A nanobody against a bacterial cytidyltransferase-like protein

The surface covered by the nanobody in this study belonged to a bacterial cytidyltransferase-like domain-containing protein. It took in two helical stretches, parts of two strands and several loops, and it presented a mixture of aromatic, aliphatic and charged side chains. All structures and outcomes described here were computed, and none was tested by experiment.

The target sequence, possibly one domain of the protein, was: MAKALVFGTFDVLHEGHKFFLTKAKELADELIAVVALDEYVEMIKKKKPVEDQYQRMENVRKTGIANEVVLSDKEIGTYIIVKEKNPDVIAFGYDQSELAEDFINWIKDNNLNIKTAVIDPFHPEQYKSSLLSK

The starting nanobody sequence was: EVQLVESGGGLVQAGGSLRLFCAASGFTVSSSHIAWLRQAPGKRREWVALIKSDGYTNYADSVKDRFTISRDNAKNTVSLQMNSLKPEDTAIYFCARTTPFFILLWGQGTQVTVSS

Folding the sequences together gives this model.
């Protein structure tokens, strides 16, 4: 069964997050969502997320879109979650270009057979196209 | 080769200062998020300081106001000025290219030992 992996903070889950998860799910049979740890979000963004990591995980679980929701690695500098889950594809949001670039390099440097995909942001035009079909 | 190399570690008395350097090759520090992390014996690695590609900096509470991270784009280096050192600052210090989820590239580390 094909597996897809996505990364996100998923703070105060909204329609953009649900769209991202839905599109990532379409790439494979199973979707694993990796939720950023509070301490890394605070370090990078210089503020605490609105919801803690466990609440953010639960919110993602409640969408029913992802088959599995996990926290990112507790020890900095490991790829344990990626190695453990062994995905066929890693999907990135349009706003995750730095993460995507670094993963592409890591995959290449280690000769791994993992595909990458970039998911466009939510567009109102998708709803317009659906309505016009009627 | 894509790598990070740390230098400037050593033995220092409590209250003293050290400056660590991190030299990058194979990529540009100005377009990257670069962090210093440290690992004391028997402890997990922890964040110390961050400089983002846009120049924004952040520090762990334990080192705030004592440590300063800076970047030299011409030399493609990042440095950590460590003042008012305490014995609890004793650790192996690593520089790293980072995201919120992973460290994408590590240096080998440099030992800092602060004696009382």
């Amino acid at each position: 069964m094909a597996k897809a992996l996505v990364f996100g903070t998923f703070d105060v889950l909204h329609e953009g997050h649900k769209f991202f998860l839905t599109k990532a799910k379409e790439l494979a049979d199973e979707l694993i969502a990796v939720v950023a740890l509070d301490e890394y979000v605070e370090m990078i963004k210089k503020k605490k997320p609105v919801e803690d990591q466990y609440q953010r995980m639960e919110n993602v679980r409640k969408t029913g879109i992802a088959n599995e929701v996990v926290l990112s690695d507790k020890e900095i500098g490991t790829y344990i979650i990626v190695k453990e889950k062994n995905p066929d594809v890693i999907a990135f949001g349009y706003d995750q270009s730095e993460l995507a670039e670094d993963f592409i390099n890591w995959i290449k440097d280690n000769n791994l057979n993992i595909k990458t995909a970039v998911i466009d942001p939510f567009h109102p035009e998708q709803y317009k196209s659906s309505l016009l079909s009627k | 080769e894509v790598q990070l190399v740390e230098s400037g570690g050593g033995l220092v008395q409590a209250g003293g200062s050290l400056r660590l350097f991190c030299a990058a090759s194979g990529f540009t520090v100005s377009s990257s998020h670069i962090a210093w992390l440290r690992q004391a014996p028997g402890k997990r690695r922890e964040w110390v300081a961050l400089i983002k590609s846009d120049g924004y900096t952040n520090y762990a509470d334990s080192v705030k106001d004592r440590f300063t991270i800076s970047r030299d784009n011409a030399k493609n280096t990042v440095s950590l000025q460590m003042n008012s050192l305490k014995p609890e600052d004793t650790a192996i210090y690593f520089c790293a290219r980072t995201t919120p989820f992973f460290i994408l590239l590590w240096g080998q580390g440099t030992q800092v030992t602060v004696s009382s």

Residues were numbered sequentially along each chain, without an antibody numbering scheme. Each round made one mutation in the best design so far, and only improvements were carried forward.

Round 1 made S53H in the binder's CDR2. The starting design had no reliable placement on the target, so Ser53 had no identifiable partners. Predicted binding was about the same. The histidine variant was just as uncertainly placed, and serine stayed.

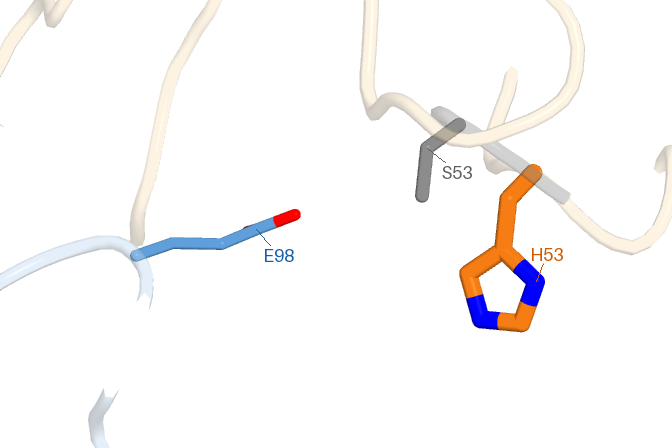
The S53H mutation is shown with target Glu98, with the old side chain in gray, the new one in orange and the target in blue. These views use one predicted model apiece and draw its polar contacts as dashes; the text goes by what most predictions agree on, which may be fewer bonds.

In round 2, H33R replaced a CDR1 histidine whose contacts were likewise unknown. The variant underperformed the starting design in silico. With no trustworthy model of either complex, the loss had no structural explanation.

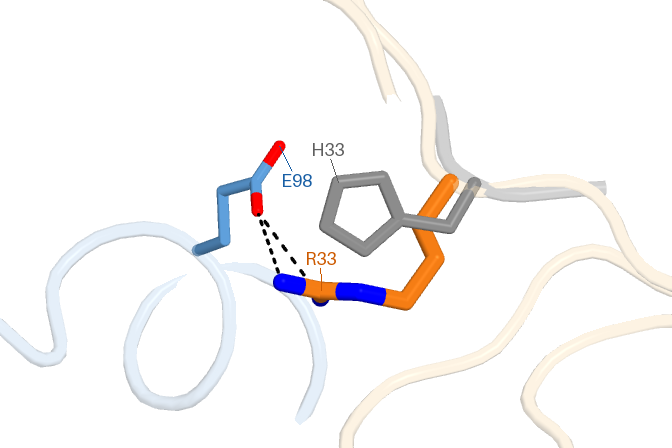
The H33R mutation is shown with target Glu98.

Round 3 tried F102L in CDR3, where Phe102 could not be assigned partners either. Predicted binding hardly changed. The binding mode remained unresolved, so this exchange of one hydrophobic side chain for another revealed little.

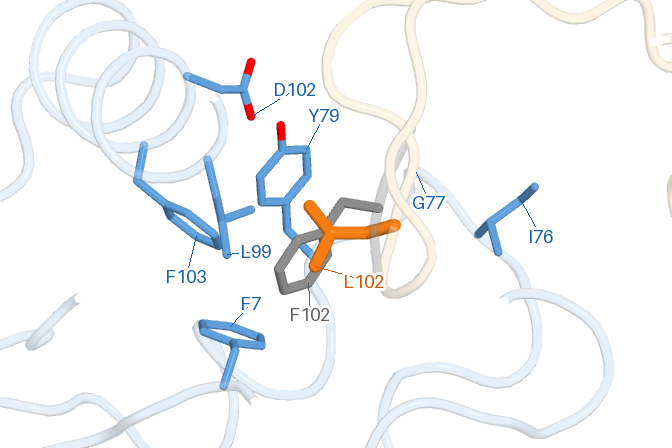
The F102L mutation is shown among target residues including Phe7, Tyr79, Leu99 and Phe103.

Round 4 made K52L, removing the charge from a CDR2 position with no defined contacts. Predicted binding was weaker. The leucine variant also lacked a dependable pose, which left the cause open.

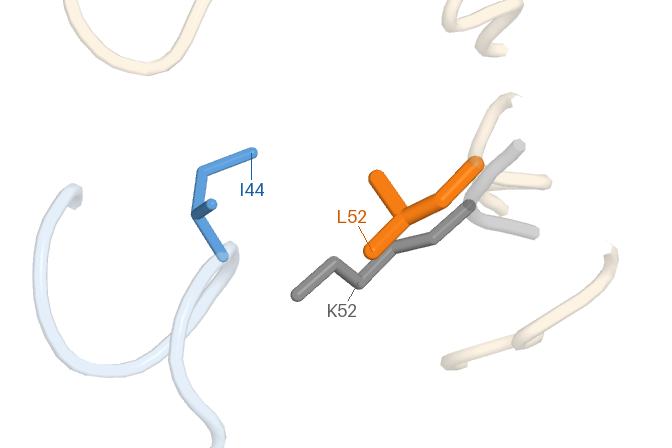
The K52L mutation is shown with target Ile44.

In round 5, L104K put a positive charge in CDR3, in place of a leucine with no established partners. The variant outperformed the starting design in silico and became the best design so far. The nanobody now adopted a credible pose, with its Lys104 lying against target Asp102 and forming a salt bridge. That charge pair, which leucine could not supply, probably helped to locate the loop on the target helix.

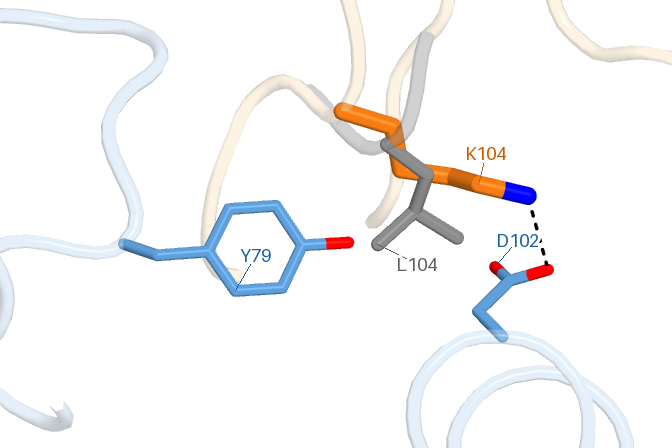
The L104K mutation is shown with target Tyr79 and Asp102.

Round 6 introduced F102T into the Lys104 design, where binder Phe102 rested against target Tyr79, Leu99 and Phe103. Predicted binding weakened, and the complex could no longer be modelled with confidence. Threonine was probably too small and polar to cover this hydrophobic patch. Leucine, tolerated earlier, had kept more nonpolar bulk, although it was tested before there was a defined pose to lose.

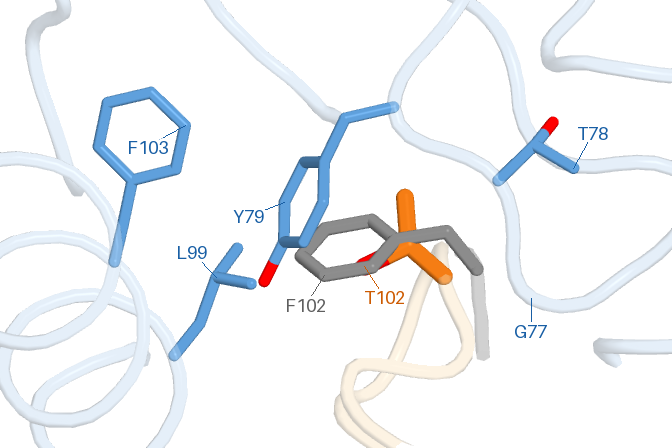
The F102T mutation is shown with target Gly77, Thr78, Tyr79, Leu99 and Phe103.

Round 7 made T99L at a CDR3 threonine that touched target Asp102. The variant performed about as well in silico as the best design so far and was not kept. The leucine reached target Glu98 as well as Asp102, and binder Phe102 gained contact with target Phe7, but binder Pro100 parted from target Ile44. These gains and losses may have cancelled.

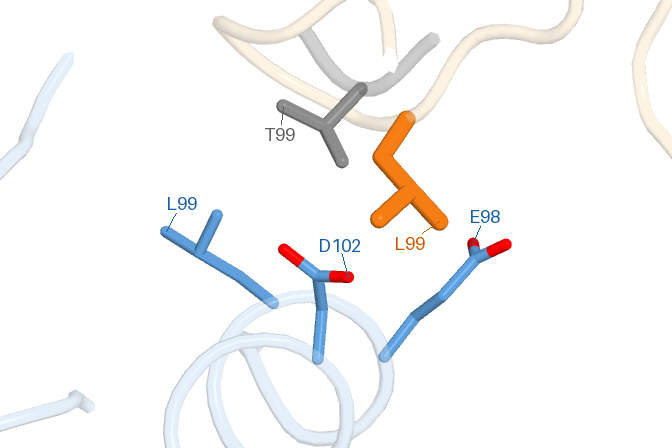
The T99L mutation is shown with target Glu98, Leu99 and Asp102.

In round 8, P100L replaced the neighboring proline, which leaned on target Ile44. Predicted binding was stronger, and the mutation was carried forward with L104K. Binder Leu100 retained the Ile44 contact and extended to target Val41 and Lys45, although binder Phe102 lost touch with target Leu99. The longer aliphatic side chain appeared to suit this face of the helix, spanning nonpolar surface that the compact proline ring could not reach.

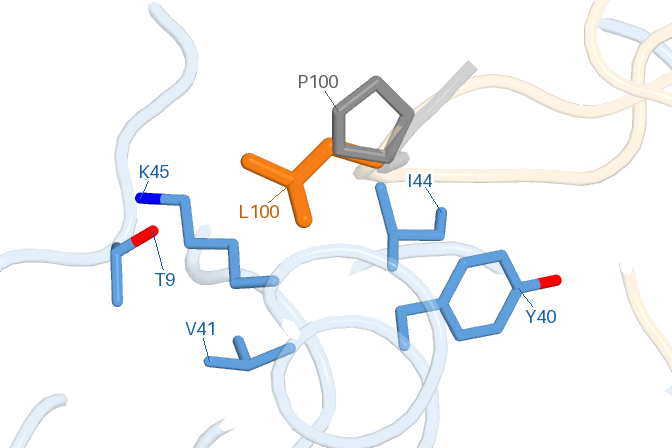
The P100L mutation is shown with target Thr9, Tyr40, Val41, Ile44 and Lys45.

Round 9 tested N58W in CDR2, where Asn58 lay against target Met43 and hydrogen-bonded to its backbone. The variant underperformed the best design so far in silico. Tryptophan contacted target Glu39, Glu42 and Met43 and made a hydrogen bond to Glu42, but the nanobody shifted. Some contacts formed elsewhere, while binder Leu50, Thr99 and Leu100 lost their packing against target Ile44, Leu99 and Val41, respectively. Accommodating the bulky ring probably cost more than its new contacts returned.

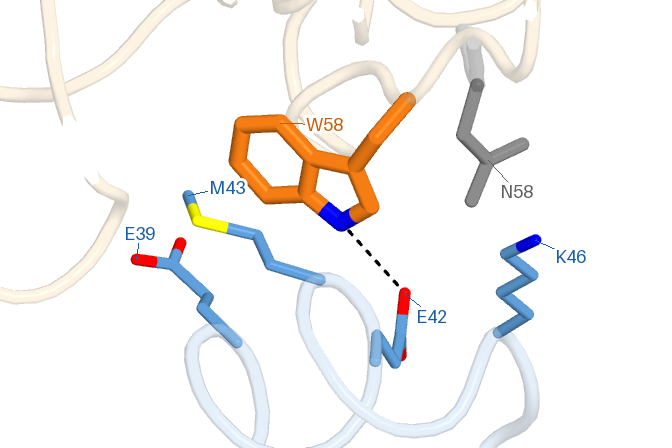
The N58W mutation is shown with target Glu39, Glu42, Met43 and Lys46.

Round 10 made T99N, at a stage when binder Thr99 touched target Leu99. Predicted binding became much stronger, and asparagine joined Leu100 and Lys104 in the best design so far. Asn99 touched the same target leucine, and framework Arg45 of the binder gained contact with target Ile76. These modest changes did not explain so large a gain. Since leucine had made little difference at this position, an effect of asparagine on loop conformation was one possibility.

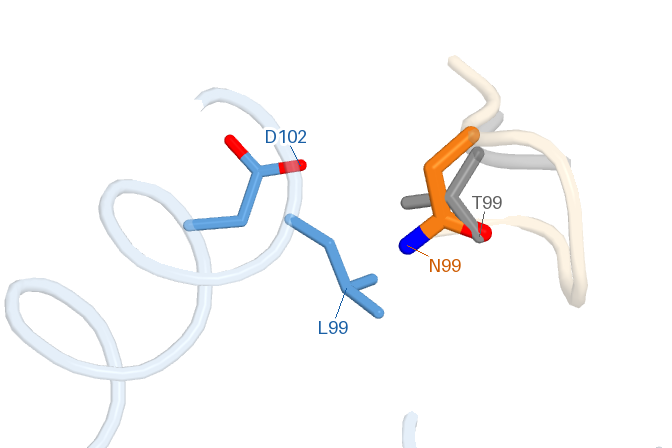
The T99N mutation is shown with target Leu99 and Asp102.

In round 11, I103V shortened a CDR3 residue that only grazed target Tyr40, Gly77, Thr78 and Tyr79. The result was far weaker predicted binding. Valine brushed the same residues and target Ile76, while binder Arg45 lost its contact with Ile76. The direct contacts gave little reason for such a penalty, though isoleucine may have supported the shape of CDR3.

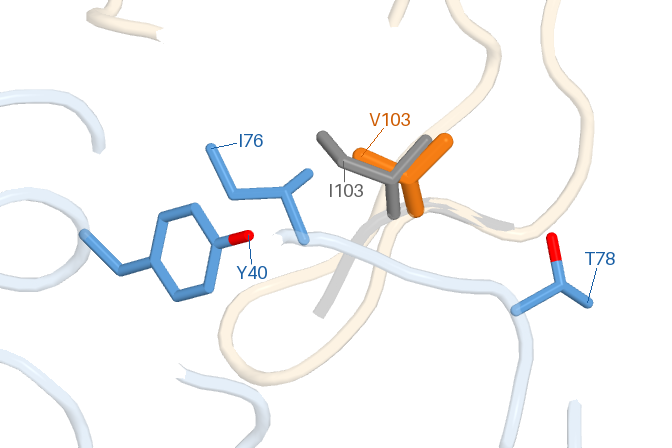
The I103V mutation is shown with target Tyr40, Ile76 and Thr78.

Round 12 repeated K52L, now in a design where binder Lys52 donated a hydrogen bond to the backbone of target Ile44. The variant underperformed by a wide margin in silico and had no reliable pose. Leucine had no side-chain donor to offer, so the loss of this polar anchor was a likely cause.

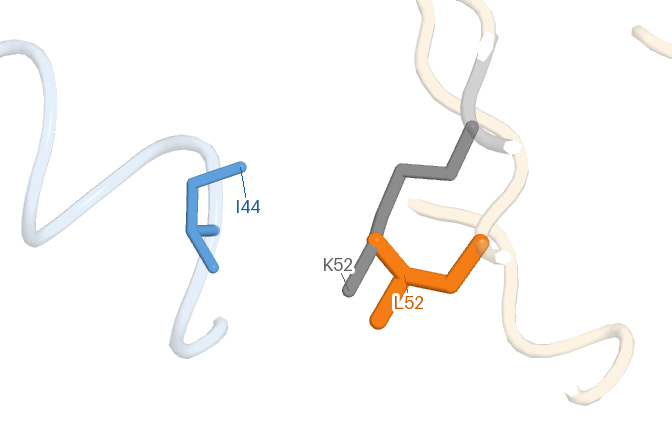
The K52L mutation is shown beside target Ile44.

Round 13 made L100P, restoring the original residue where binder Leu100 contacted target Val41, Ile44 and Lys45. Predicted binding was much weaker. Proline reached only Ile44, and binder Arg45, Trp47 and Asn99 lost their contacts with target Ile76, Tyr40 and Leu99, respectively. This agreed with round 8 and suggested that the leucine also helped to seat the wider interface.

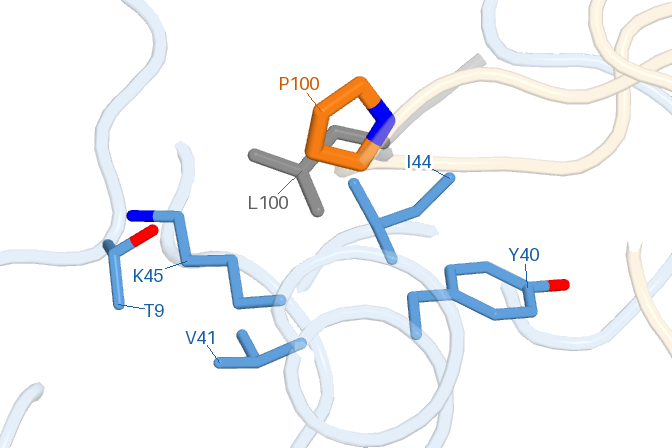
The L100P mutation is shown with target Thr9, Tyr40, Val41, Ile44 and Lys45.

Round 14 brought F101V to CDR3. Binder Phe101 nestled against target Phe7, Gly8, Ala36 and Leu99, and its backbone hydrogen-bonded to target Ser72. In silico, the variant fell far short of the best design so far. Of those partners valine kept only Leu99, its backbone bonded to target Tyr40 instead, and contacts elsewhere rearranged. It was probably too short to reach the strand residues that the phenyl ring had covered.

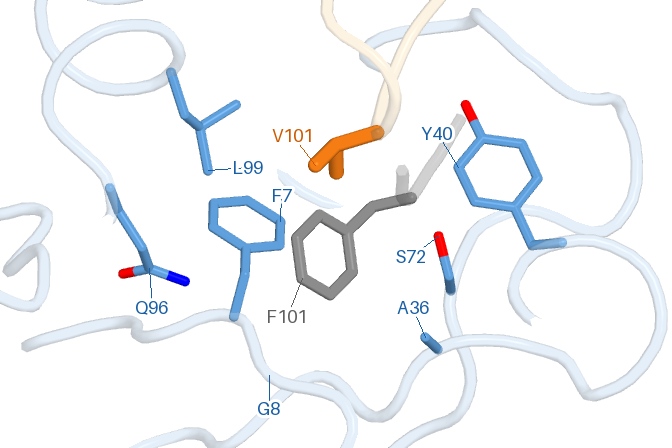
The F101V mutation is shown among target residues including Phe7, Gly8, Ala36, Tyr40, Ser72 and Leu99.

In round 15, K52Y placed an aromatic ring where the binder's lysine bonded to the backbone of target Ile44. Predicted binding dropped sharply, and no credible arrangement of the complex remained. Tyrosine carried a hydrogen-bond donor yet fared as poorly as leucine, which suggested that the charge or flexible reach of lysine mattered near the end of this helix.

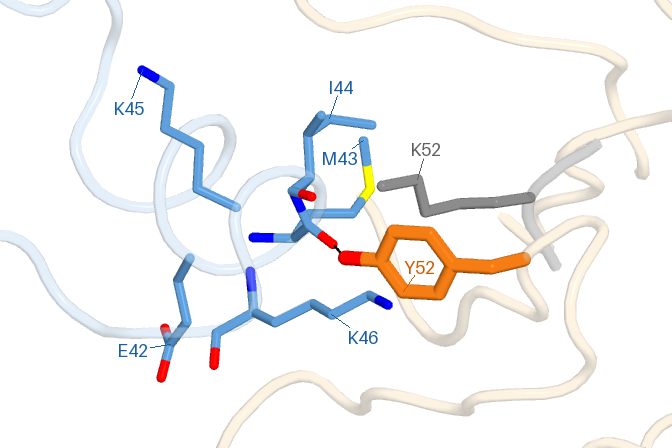
The K52Y mutation is shown with target Glu42, Met43, Ile44, Lys45 and Lys46.

Round 16 made L100D at the binder leucine that lay across target Val41, Ile44 and Lys45. The variant underperformed in silico. Aspartate made only glancing contact with target Tyr40 and Ile44. Binder Phe102 and Ile103 gained some packing, but the losses included the backbone bond from binder Phe101 to target Ser72. A short, charged side chain seemed poorly matched to this largely nonpolar spot, despite the nearby target lysine.

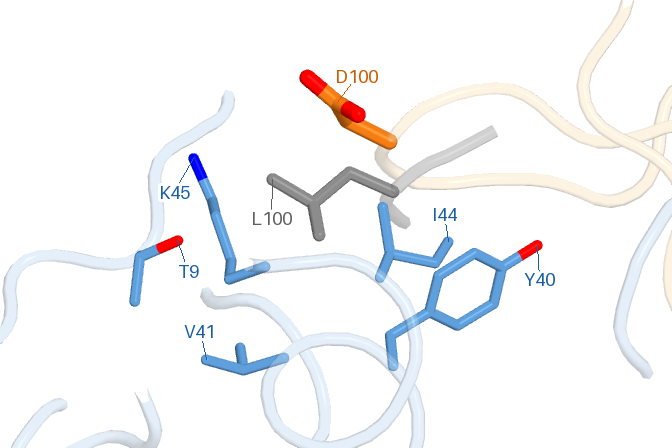
The L100D mutation is shown with target Thr9, Tyr40, Val41, Ile44 and Lys45.

Round 17 tested F101E, replacing the binder ring that contacted target Phe7, Gly8, Ala36 and Leu99. Predicted binding was far weaker, and the nanobody's position became uncertain. Burying a carboxylate among these residues would probably have been costly. Together with the valine result, this pointed to a need for both size and hydrophobicity.

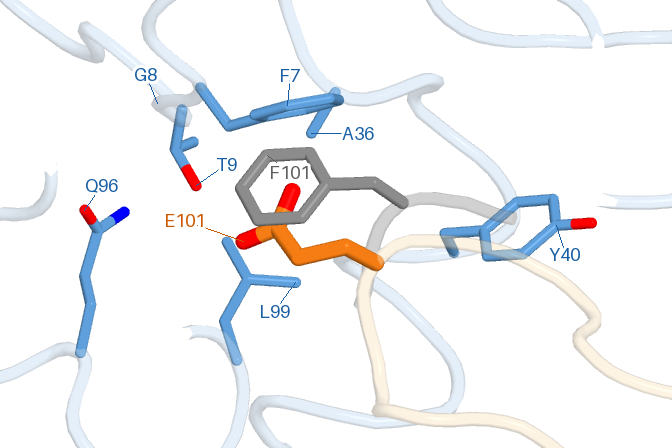
The F101E variant is laid onto the earlier design's pose, among target residues including Phe7, Gly8, Ala36 and Leu99.

The best design overall was the one from round 10, carrying T99N, P100L and L104K. It far outperformed the starting nanobody in silico, and its interface was modelled with confidence.

Its sequence was: EVQLVESGGGLVQAGGSLRLFCAASGFTVSSSHIAWLRQAPGKRREWVALIKSDGYTNYADSVKDRFTISRDNAKNTVSLQMNSLKPEDTAIYFCARTNLFFIKLWGQGTQVTVSS

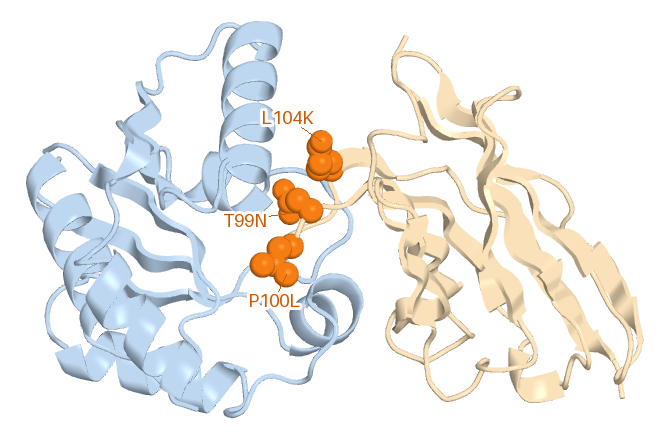
The whole final complex is shown with the target in pale blue, the binder in pale orange and the side chains that differ from the start as orange spheres.

The predictions favored a binder whose CDR3 presented a hydrophobic core flanked by polar residues. Binder Leu100 covered the target helix at Val41, Ile44 and Lys45, binder Phe101 reached target Phe7, Gly8, Ala36 and Leu99, and binder Phe102 met target Phe7, Asp73, Tyr79 and Phe103. Around this core, the preferred binder residues were lysine at 104, paired with target Asp102, and, for less evident reasons, asparagine at 99 and isoleucine at 103.

In CDR2, the predictions favored Lys52 and Asn58, polar side chains that bonded to the target backbone from Glu42 to Ile44. Binder His33 hydrogen-bonded to target Glu98, and the framework added contacts that no mutation tested, including a salt bridge from its Arg44 to target Glu39. The computed outcomes argued against proline or aspartate at binder position 100, small or polar replacements for the phenylalanines, shortening Ile103, a bulky ring at 58, and exchanging Lys52 for leucine or tyrosine.